User: The only tryptophan in this peptidylprolyl isomerase lies in a helix, at a site rich in aromatic side chains. How does my nanobody meet that site?

Target: MGVTVETLSPGDGVSFPRKGDTVQMHYVGTLKADGSKFDSSRDRNKPFVTQIGVGKVIRGWDEGVPQLSLGQKAILTCTPDYAYGAGGYPPVIPPNSTLCFEVELLKIN

Starting nanobody: QWQLVESGGGLVQAGGSLRLSCTASGRIDDDDYMGWYRQTAGNEREWVAFILIGWKLIYADSVKGRFTISRDNAKNTVYLQMNSLKPEDTAVYYCARLNRHPVEKDNEIYWGQGTPVTVSS

A model of the two together, with the target as the first chain:
């Protein structure tokens, strides 16, 4: 499985992002290998806004975020092929990195 | 719109020092990934030194202990102090800003124009 979703806090259970929706998210991204943080919207105090399901984000988000309902907090674990693959994004993301995201779905559209 | 302007390159003898500067036309936020790449003839650009989230400083192994990256927010400027220069440090040095949202596929790197550095033996 390229992305797994582990619920930390339930959402409303009825409002899910659809392909092409704009979502507002908080997230903290870490490398699974050593737990180090590579990014955080919470550190910036500014939600991340993106269109989902349309290839603007890594595949792990495009497939994982639609599984969240409004208000849900979860951990997305994305295998390398659902993230940056063998090439990585040096120096930020090493090659073949599994990425963990603690996310919160704040708003849909 | 971001523009990056490098300066400080030139010709220097082995063992010498240079200080490169990169001034951004837009505000440098604490959460932007700013740093330096270099490119030797016929090769791809390689990262050299970066300021990452939380002001974490990282260096490529080939320059550790010789190069120091720093930032002056008041001047909107990032510096690379290059000491104990070797002929293999000869390259065009580029200031770079990385997309800090690794979830985004657009992964554009914003580049300066480059400043040549030649280290003669």
């Amino acid at each position: 499985m390229g992305v797994t979703v582990e619920t930390l806090s339930p959402g409303d259970g009825v409002s899910f992002p659809r392909k092409g929706d704009t979502v507002q998210m908080h997230y903290v991204g870490t490398l699974k290998a050593d737990g180090s943080k590579f990014d955080s919207s919470r550190d910036r105090n500014k939600p991340f806004v993106t269109q989902i399901g349309v290839g603007k984000v890594i595949r792990g988000w495009d497939e994982g975020v639609p599984q969240l309902s409004l208000g849900q907090k979860a951990i997305l674990t994305c295998t390398p092929d659902y993230a940056y693959g063998a090439g990585g994004y040096p120096p930020v993301i090493p090659p073949n990195s599994t990425l963990c995201f603690e996310v919160e779905l704040l708003k849909i559209n | 719109q971001w523009q990056l302007v490098e300066s400080g390159g030139g010709l220097v003898q082995a063992g010498g020092s240079l200080r490169l500067s990169c001034t951004a036309s837009g505000r440098i936020d604490d959460d932007d990934y700013m740093g330096w790449y270099r490119q030797t003839a016929g090769n791809e650009r390689e990262w050299v030194a970066f300021i990452l989230i939380g002001w974490k400083l990282i260096y490529a192994d080939s320059v550790k202990g010789r190069f120091t990256i720093s930032r002056d927010n008041a001047k909107n400027t990032v510096y690379l102090q290059m000491n104990s220069l070797k002929p293999e440090d000869t390259a065009v040095y580029y200031c770079a800003r990385l997309n800090r949202h690794p979830v985004e596929k657009d992964n554009e790197i914003y580049w300066g124009q480059g400043t040549p550095v030649t280290v003669s033996s």

Model: All structures and binding effects here are computed predictions, with nothing measured. Numbering is sequential along each chain and follows no antibody scheme. The binder's CDR3 loop reaches that tryptophan, target W61, while CDR1 meets target R44 and CDR2 lies against target F38 and P91. Each variant is compared with the parent, the best design so far, and its replacements carry forward only if it improves on it.

User: Binder V103 touches target F48, W61 and F101, and binder E104 touches target F48 and Y84. What do V103L and E104A do?

Model: Predicted affinity decreases, and no reliable binding arrangement emerges. Leucine may fit the aromatic pocket poorly, or alanine may give up useful contact.

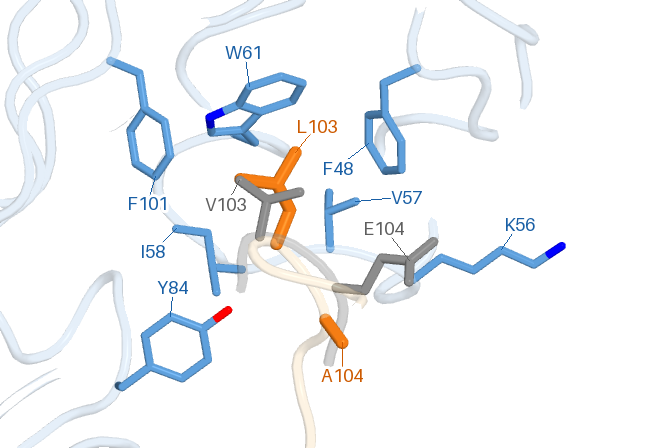
V103L and E104A near target F48, W61 and F101, with old side chains gray, new ones orange and target residues blue. Here and below, any dashes link polar atoms that lie close in one sampled model; the text counts only contacts that most of the models share.

User: Binder D31 forms a salt bridge with target R44, and binder K105 lies along target K56, V57 and I58. What about D31T with K105R?

Model: Predicted affinity increases, making this the parent. Threonine touches target R44 without the salt bridge, arginine keeps lysine's contacts, and binder K56 gains a hydrogen bond to target S36. The contacts offer no clear explanation.

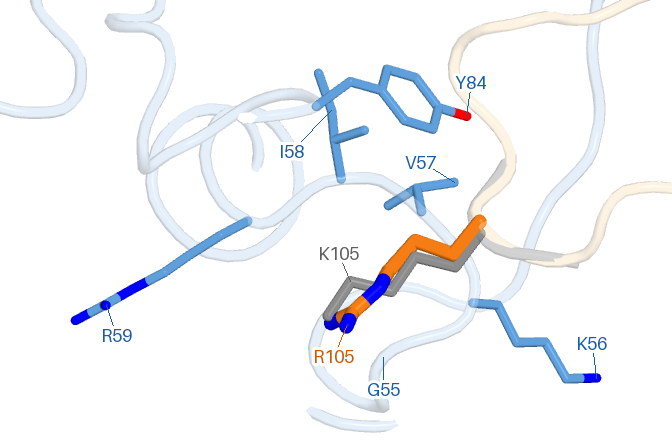
K105R beside target K56, V57 and I58.

User: Next come Y33E and R105E. The tyrosine hydrogen-bonds to target F38 and D39, and the arginine pairs its backbone with target K56.

Model: This is a far poorer predicted binder, and its placement is uncertain. Trading an aromatic ring for an acid near target D39 could be costly, as could the charge reversal.

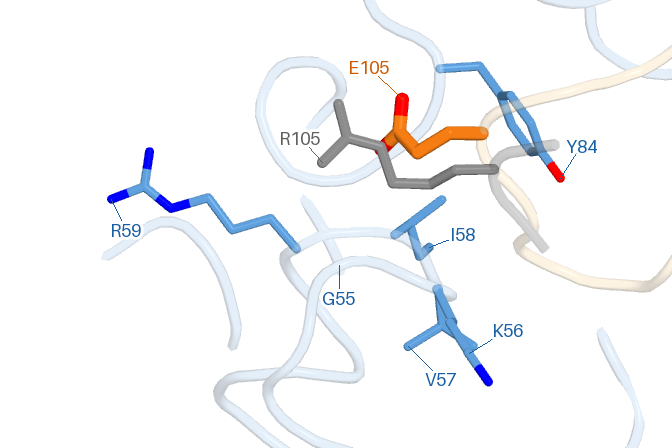
R105E beside target K56, V57 and R59.

User: Binder P102 touches target F38, D39, Y89 and V92, while binder E104 still meets target F48. How do P102I and E104Y fare?

Model: Predicted affinity is much higher, and both join the parent. Isoleucine adds side-chain contact with target Y84 and I93. Its backbone hydrogen-bonds to target D39, plausibly through the amide hydrogen that proline lacks. Tyrosine keeps target F48 and reaches target K56. Fuller packing probably helps, though neither replacement can claim the gain alone.

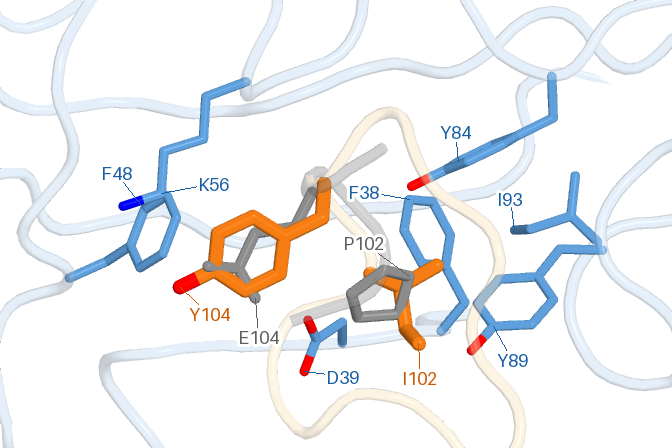
P102I and E104Y among target D39, F48, Y84 and I93.

User: Binder I53 spans target K37 through S40 and D43, and binder N99 hydrogen-bonds through its backbone to target Y89. What follows from I53L and N99G?

Model: Predicted affinity is about the same, so the parent stays. Leucine loses target S40 and D43, and glycine keeps the backbone bond, suggesting that those contacts and the asparagine side chain are dispensable.

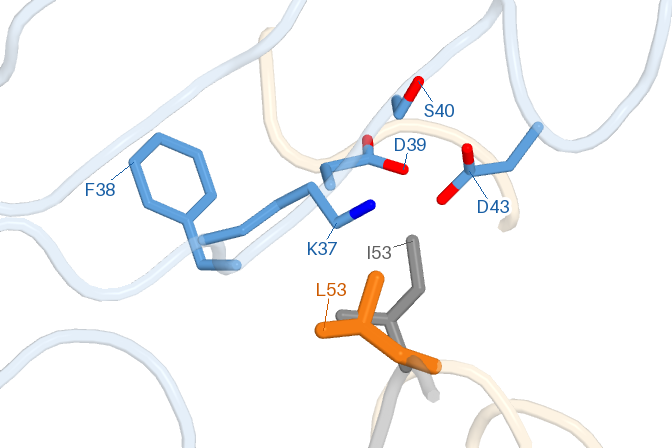
I53L beside target K37, F38 and D39.

User: And N99S at that position, with L98E, where the leucine rests against target Y89 and V92?

Model: The pair is predicted to destabilize the complex greatly. Glutamate hydrogen-bonds to target Y89 but loses the nonpolar packing, and serine only grazes that ring. A charge on this hydrophobic patch is the likely problem.

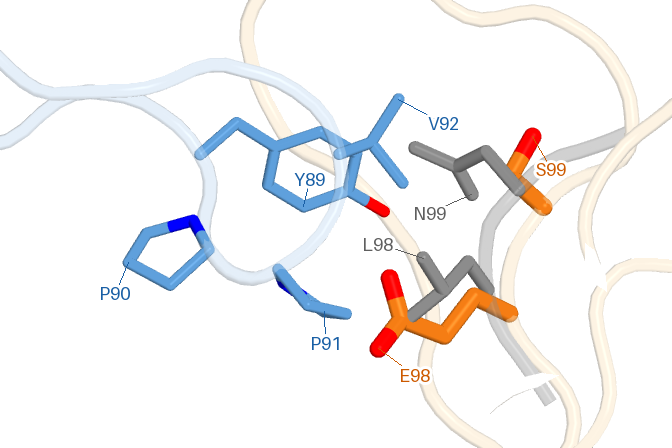
L98E and N99S near target Y89 and V92.

User: What about I102V and E108N? The isoleucine sits among target F38, Y84 and I93, and the glutamate's backbone bonds to target Y89.

Model: Predicted affinity is essentially unchanged. Both positions keep their contacts, so valine, which also branches close to the backbone, seems an adequate substitute.

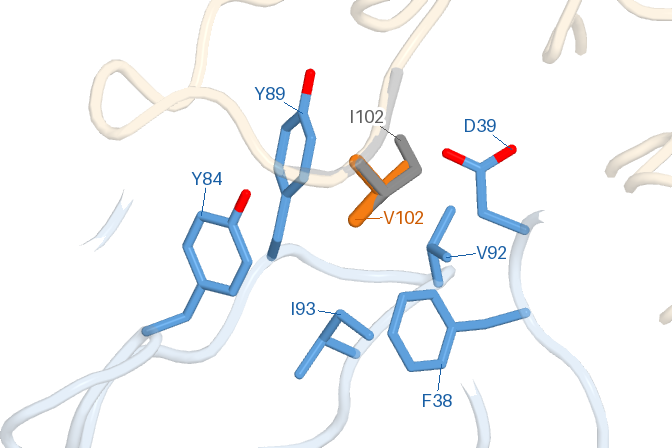
I102V among target F38, Y84 and I93.

User: Binder I58 touches target P91, binder D106 has no lasting contact, and binder I109 brushes target Y89. What do I58L, D106N and I109D do?

Model: They make a poorer predicted binder. Leucine keeps target P91, asparagine grazes target K56, and aspartate hydrogen-bonds to target Y89. The cause is unclear, but an added hydrogen bond guarantees no gain.

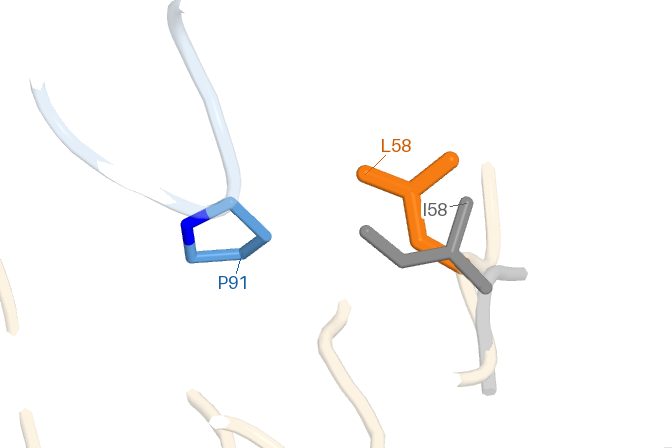
I58L beside target P91.

User: Consider L52G, I53L and R100E. The old residues respectively graze target V92, cover the target stretch around D39, and make a backbone bond to target R44.

Model: Predicted affinity is higher, and all three enter the parent. Glycine makes no lasting contact, leucine covers target K37 through D39, and glutamate keeps the backbone bond. Target R44 gains a salt bridge with binder D32 and a side-chain hydrogen bond with binder T31. Removing a nearby positive charge may allow this, though R100E is not tested alone.

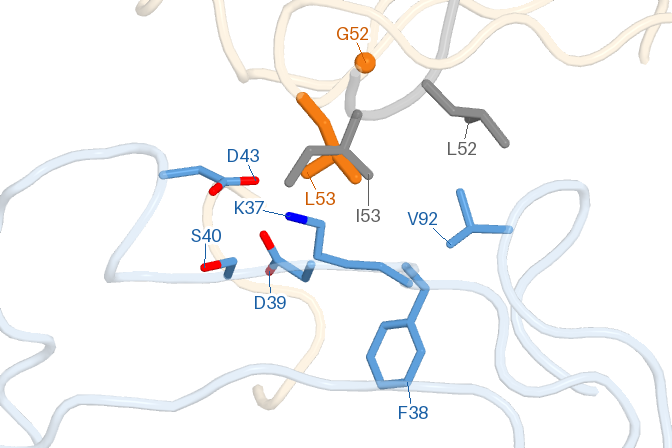
I53L and L52G near target K37, F38 and V92.

User: How about F50Y, I102F and N107Q? Binder F50 touches target P91, while binder I102 and N107 both touch target Y84 and Y89.

Model: Predicted affinity decreases sharply. Tyrosine keeps target P91, phenylalanine loses target Y84 and I93, and glutamine hydrogen-bonds to target Y84 instead of G88. The new phenylalanine may be too bulky, but any of the three could contribute.

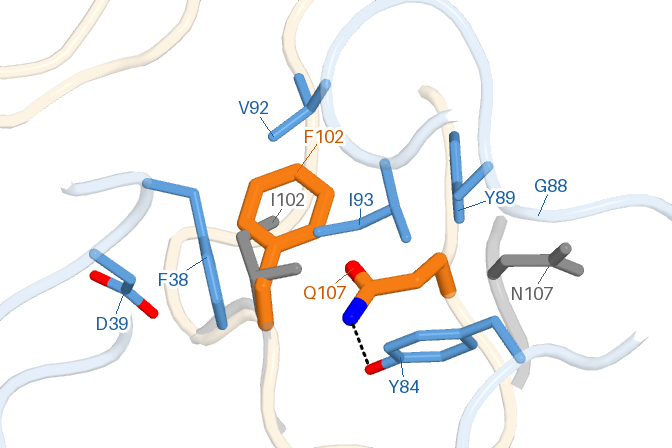
I102F and N107Q among target Y84, G88 and I93.

User: Binder H101 hydrogen-bonds to target Y27 and touches target F48, and binder L98 still meets target Y89 and V92. What happens with L98Y and H101E?

Model: Predicted affinity is lower. Tyrosine exchanges target V92 for P90 and P91, while glutamate touches target Y27 without bonding to it. Binder T31 and D32 also lose their bonds to target R44, which may contribute.

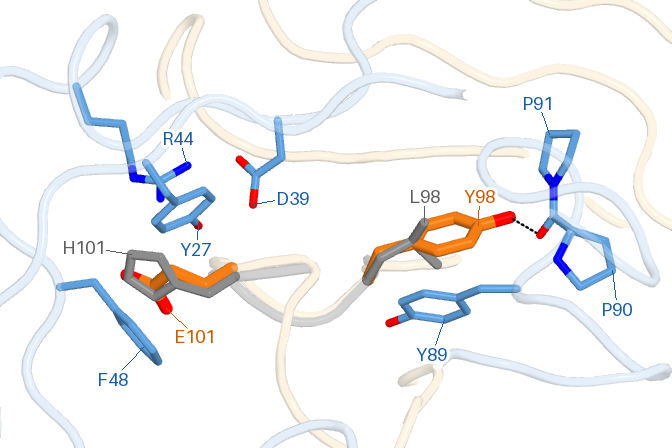
H101E and L98Y near target Y27, R44 and Y89.

User: And I58L with V103A? The isoleucine meets target P91, and the valine now touches target Y27, F48, V57, W61 and F101.

Model: The variant is a much poorer predicted binder. Leucine retains its contact. Alanine keeps the backbone hydrogen bonds but reaches only target W61 among those residues, probably leaving the pocket underfilled.

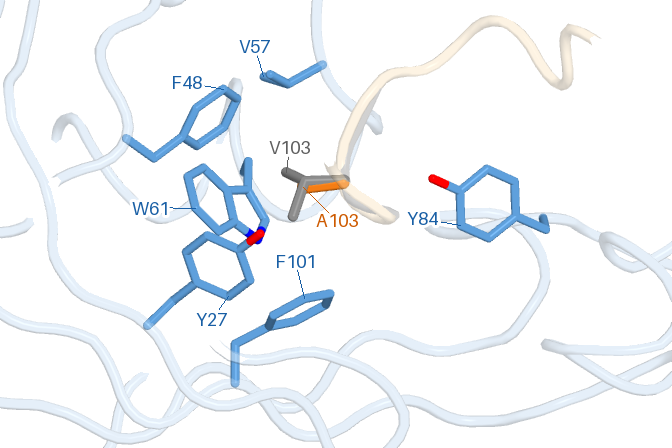
V103A among target F48, W61 and F101.

User: What if F50Y, at the contact with target P91, accompanies I102L, where isoleucine reaches target Y84 and I93?

Model: Predicted affinity is far lower. Tyrosine adds target V92, but leucine's side chain loses target Y84 and I93. Branching position may matter, although F50Y accompanies both I102L and I102F and could explain both losses.

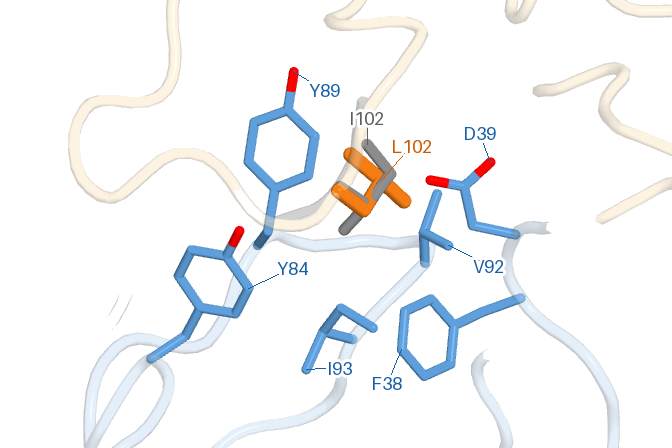
I102L among target F38, Y84 and I93.

User: Binder H101 bonds to target Y27, and binder N107 to the backbone of target G88. What do H101G and N107L change?

Model: Predicted affinity holds roughly level, and the parent stays. Both bonds disappear, but leucine still lies against target Y84 and Y89. Target R44 switches its salt bridge from binder D32 to binder E100, which may compensate.

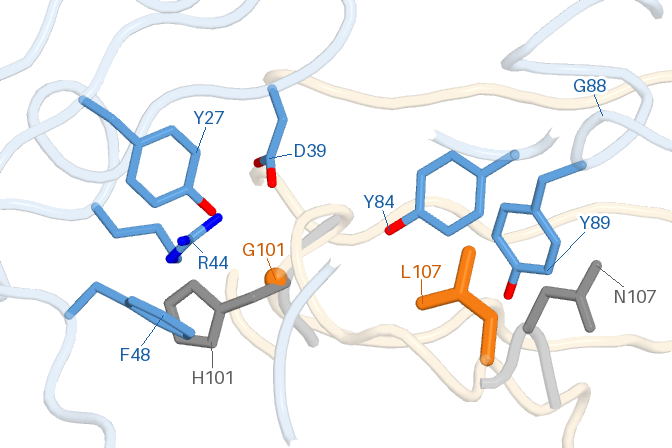
N107L and H101G near target Y27, Y84 and Y89.

User: What of I58V and L98F, whose old side chains cover target P91, Y89 and V92 between them?

Model: Together they are predicted to destabilize the complex strongly. Valine scarcely reaches target P91, and phenylalanine shifts from target V92 to P91. This loop apparently needs a matching shape as well as nonpolar surface.

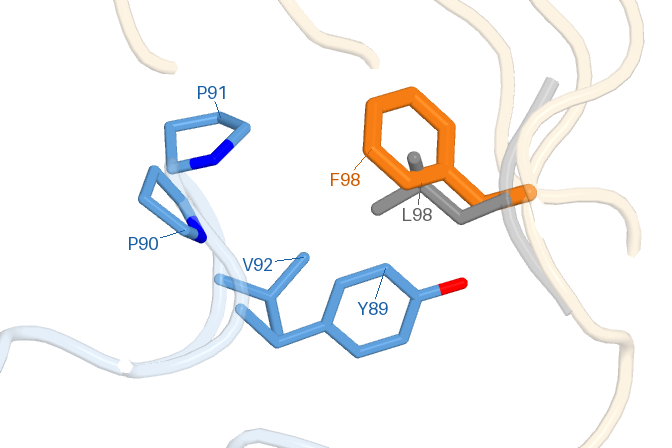
L98F beside target Y89, P91 and V92.

User: Binder Y33 hydrogen-bonds to the backbone of target F38, and binder H101 meets target Y27 and F48. How do Y33F and H101N fare?

Model: Predicted affinity decreases. Asparagine preserves histidine's contacts, whereas phenylalanine cannot make tyrosine's hydrogen bond, so the missing hydroxyl is the likelier cause.

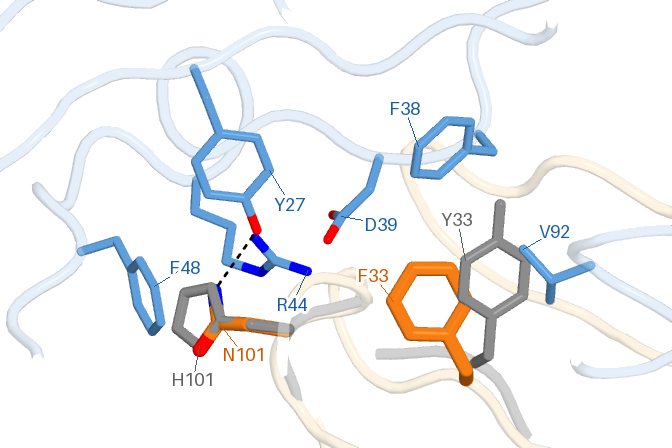
H101N and Y33F near target Y27, F38 and F48.

User: And K56R, N107A and E108V? These binder residues hydrogen-bond to target K37, G88 and Y89, respectively.

Model: There is a large decrease in predicted affinity. Arginine and valine make no persistent contact, and alanine keeps target Y89 but loses target Y84 and G88. Several losses probably add up.

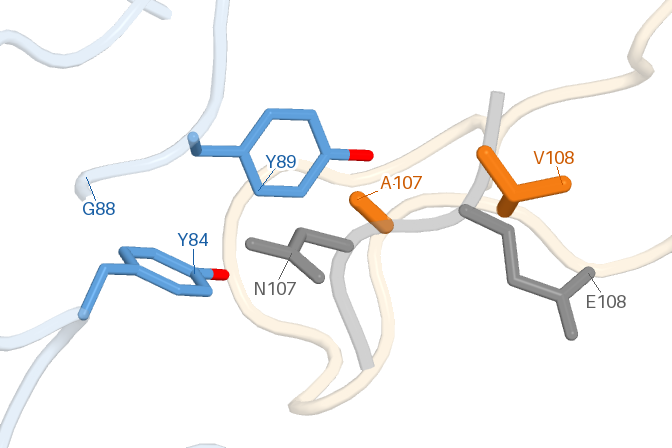
N107A and E108V near target Y84, G88 and Y89.

User: Which design is best overall?

Model: It carries D31T, L52G, I53L, R100E, P102I, E104Y and K105R. Its predicted affinity is far higher than the starting nanobody's, and its interface is modelled with confidence.

Final nanobody: QWQLVESGGGLVQAGGSLRLSCTASGRIDDTDYMGWYRQTAGNEREWVAFIGLGWKLIYADSVKGRFTISRDNAKNTVYLQMNSLKPEDTAVYYCARLNEHIVYRDNEIYWGQGTPVTVSS

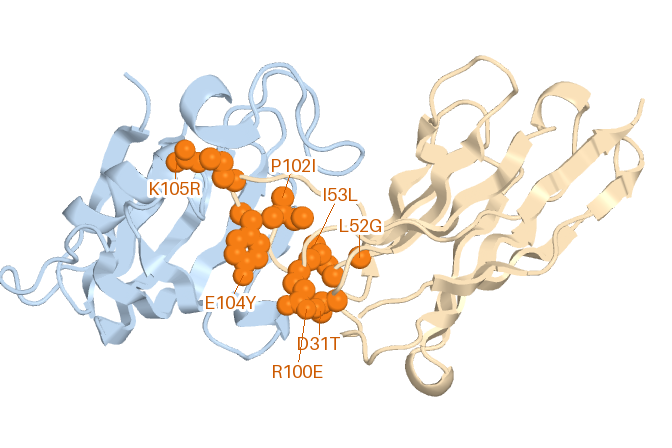
The final complex, with the target pale blue, the binder pale orange and side chains that differ from the start as orange spheres.

User: What does this target want from a binder?

Model: Because the replacements come in groups, individual roles are inferred. The predictions favor a hydrophobic CDR3 tip, with isoleucine or valine at binder position 102, valine at 103 against target W61, and tyrosine at 104 against target F48. Backbone hydrogen bonds hold this loop to target D39, K56, I58 and Y84.

Around the tip, they favor binder Y33 with its hydroxyl, binder F50, I58 and L98 against the target loop from Y89 to V92, and asparagine or leucine at binder position 107. Binder D32 and E100 offer acidic surroundings to target R44.

They disfavor variants with acids at binder positions 33, 98 or 105, aromatic rings at 98, leucine or phenylalanine at 102 alongside F50Y, and alanine or leucine in place of binder V103.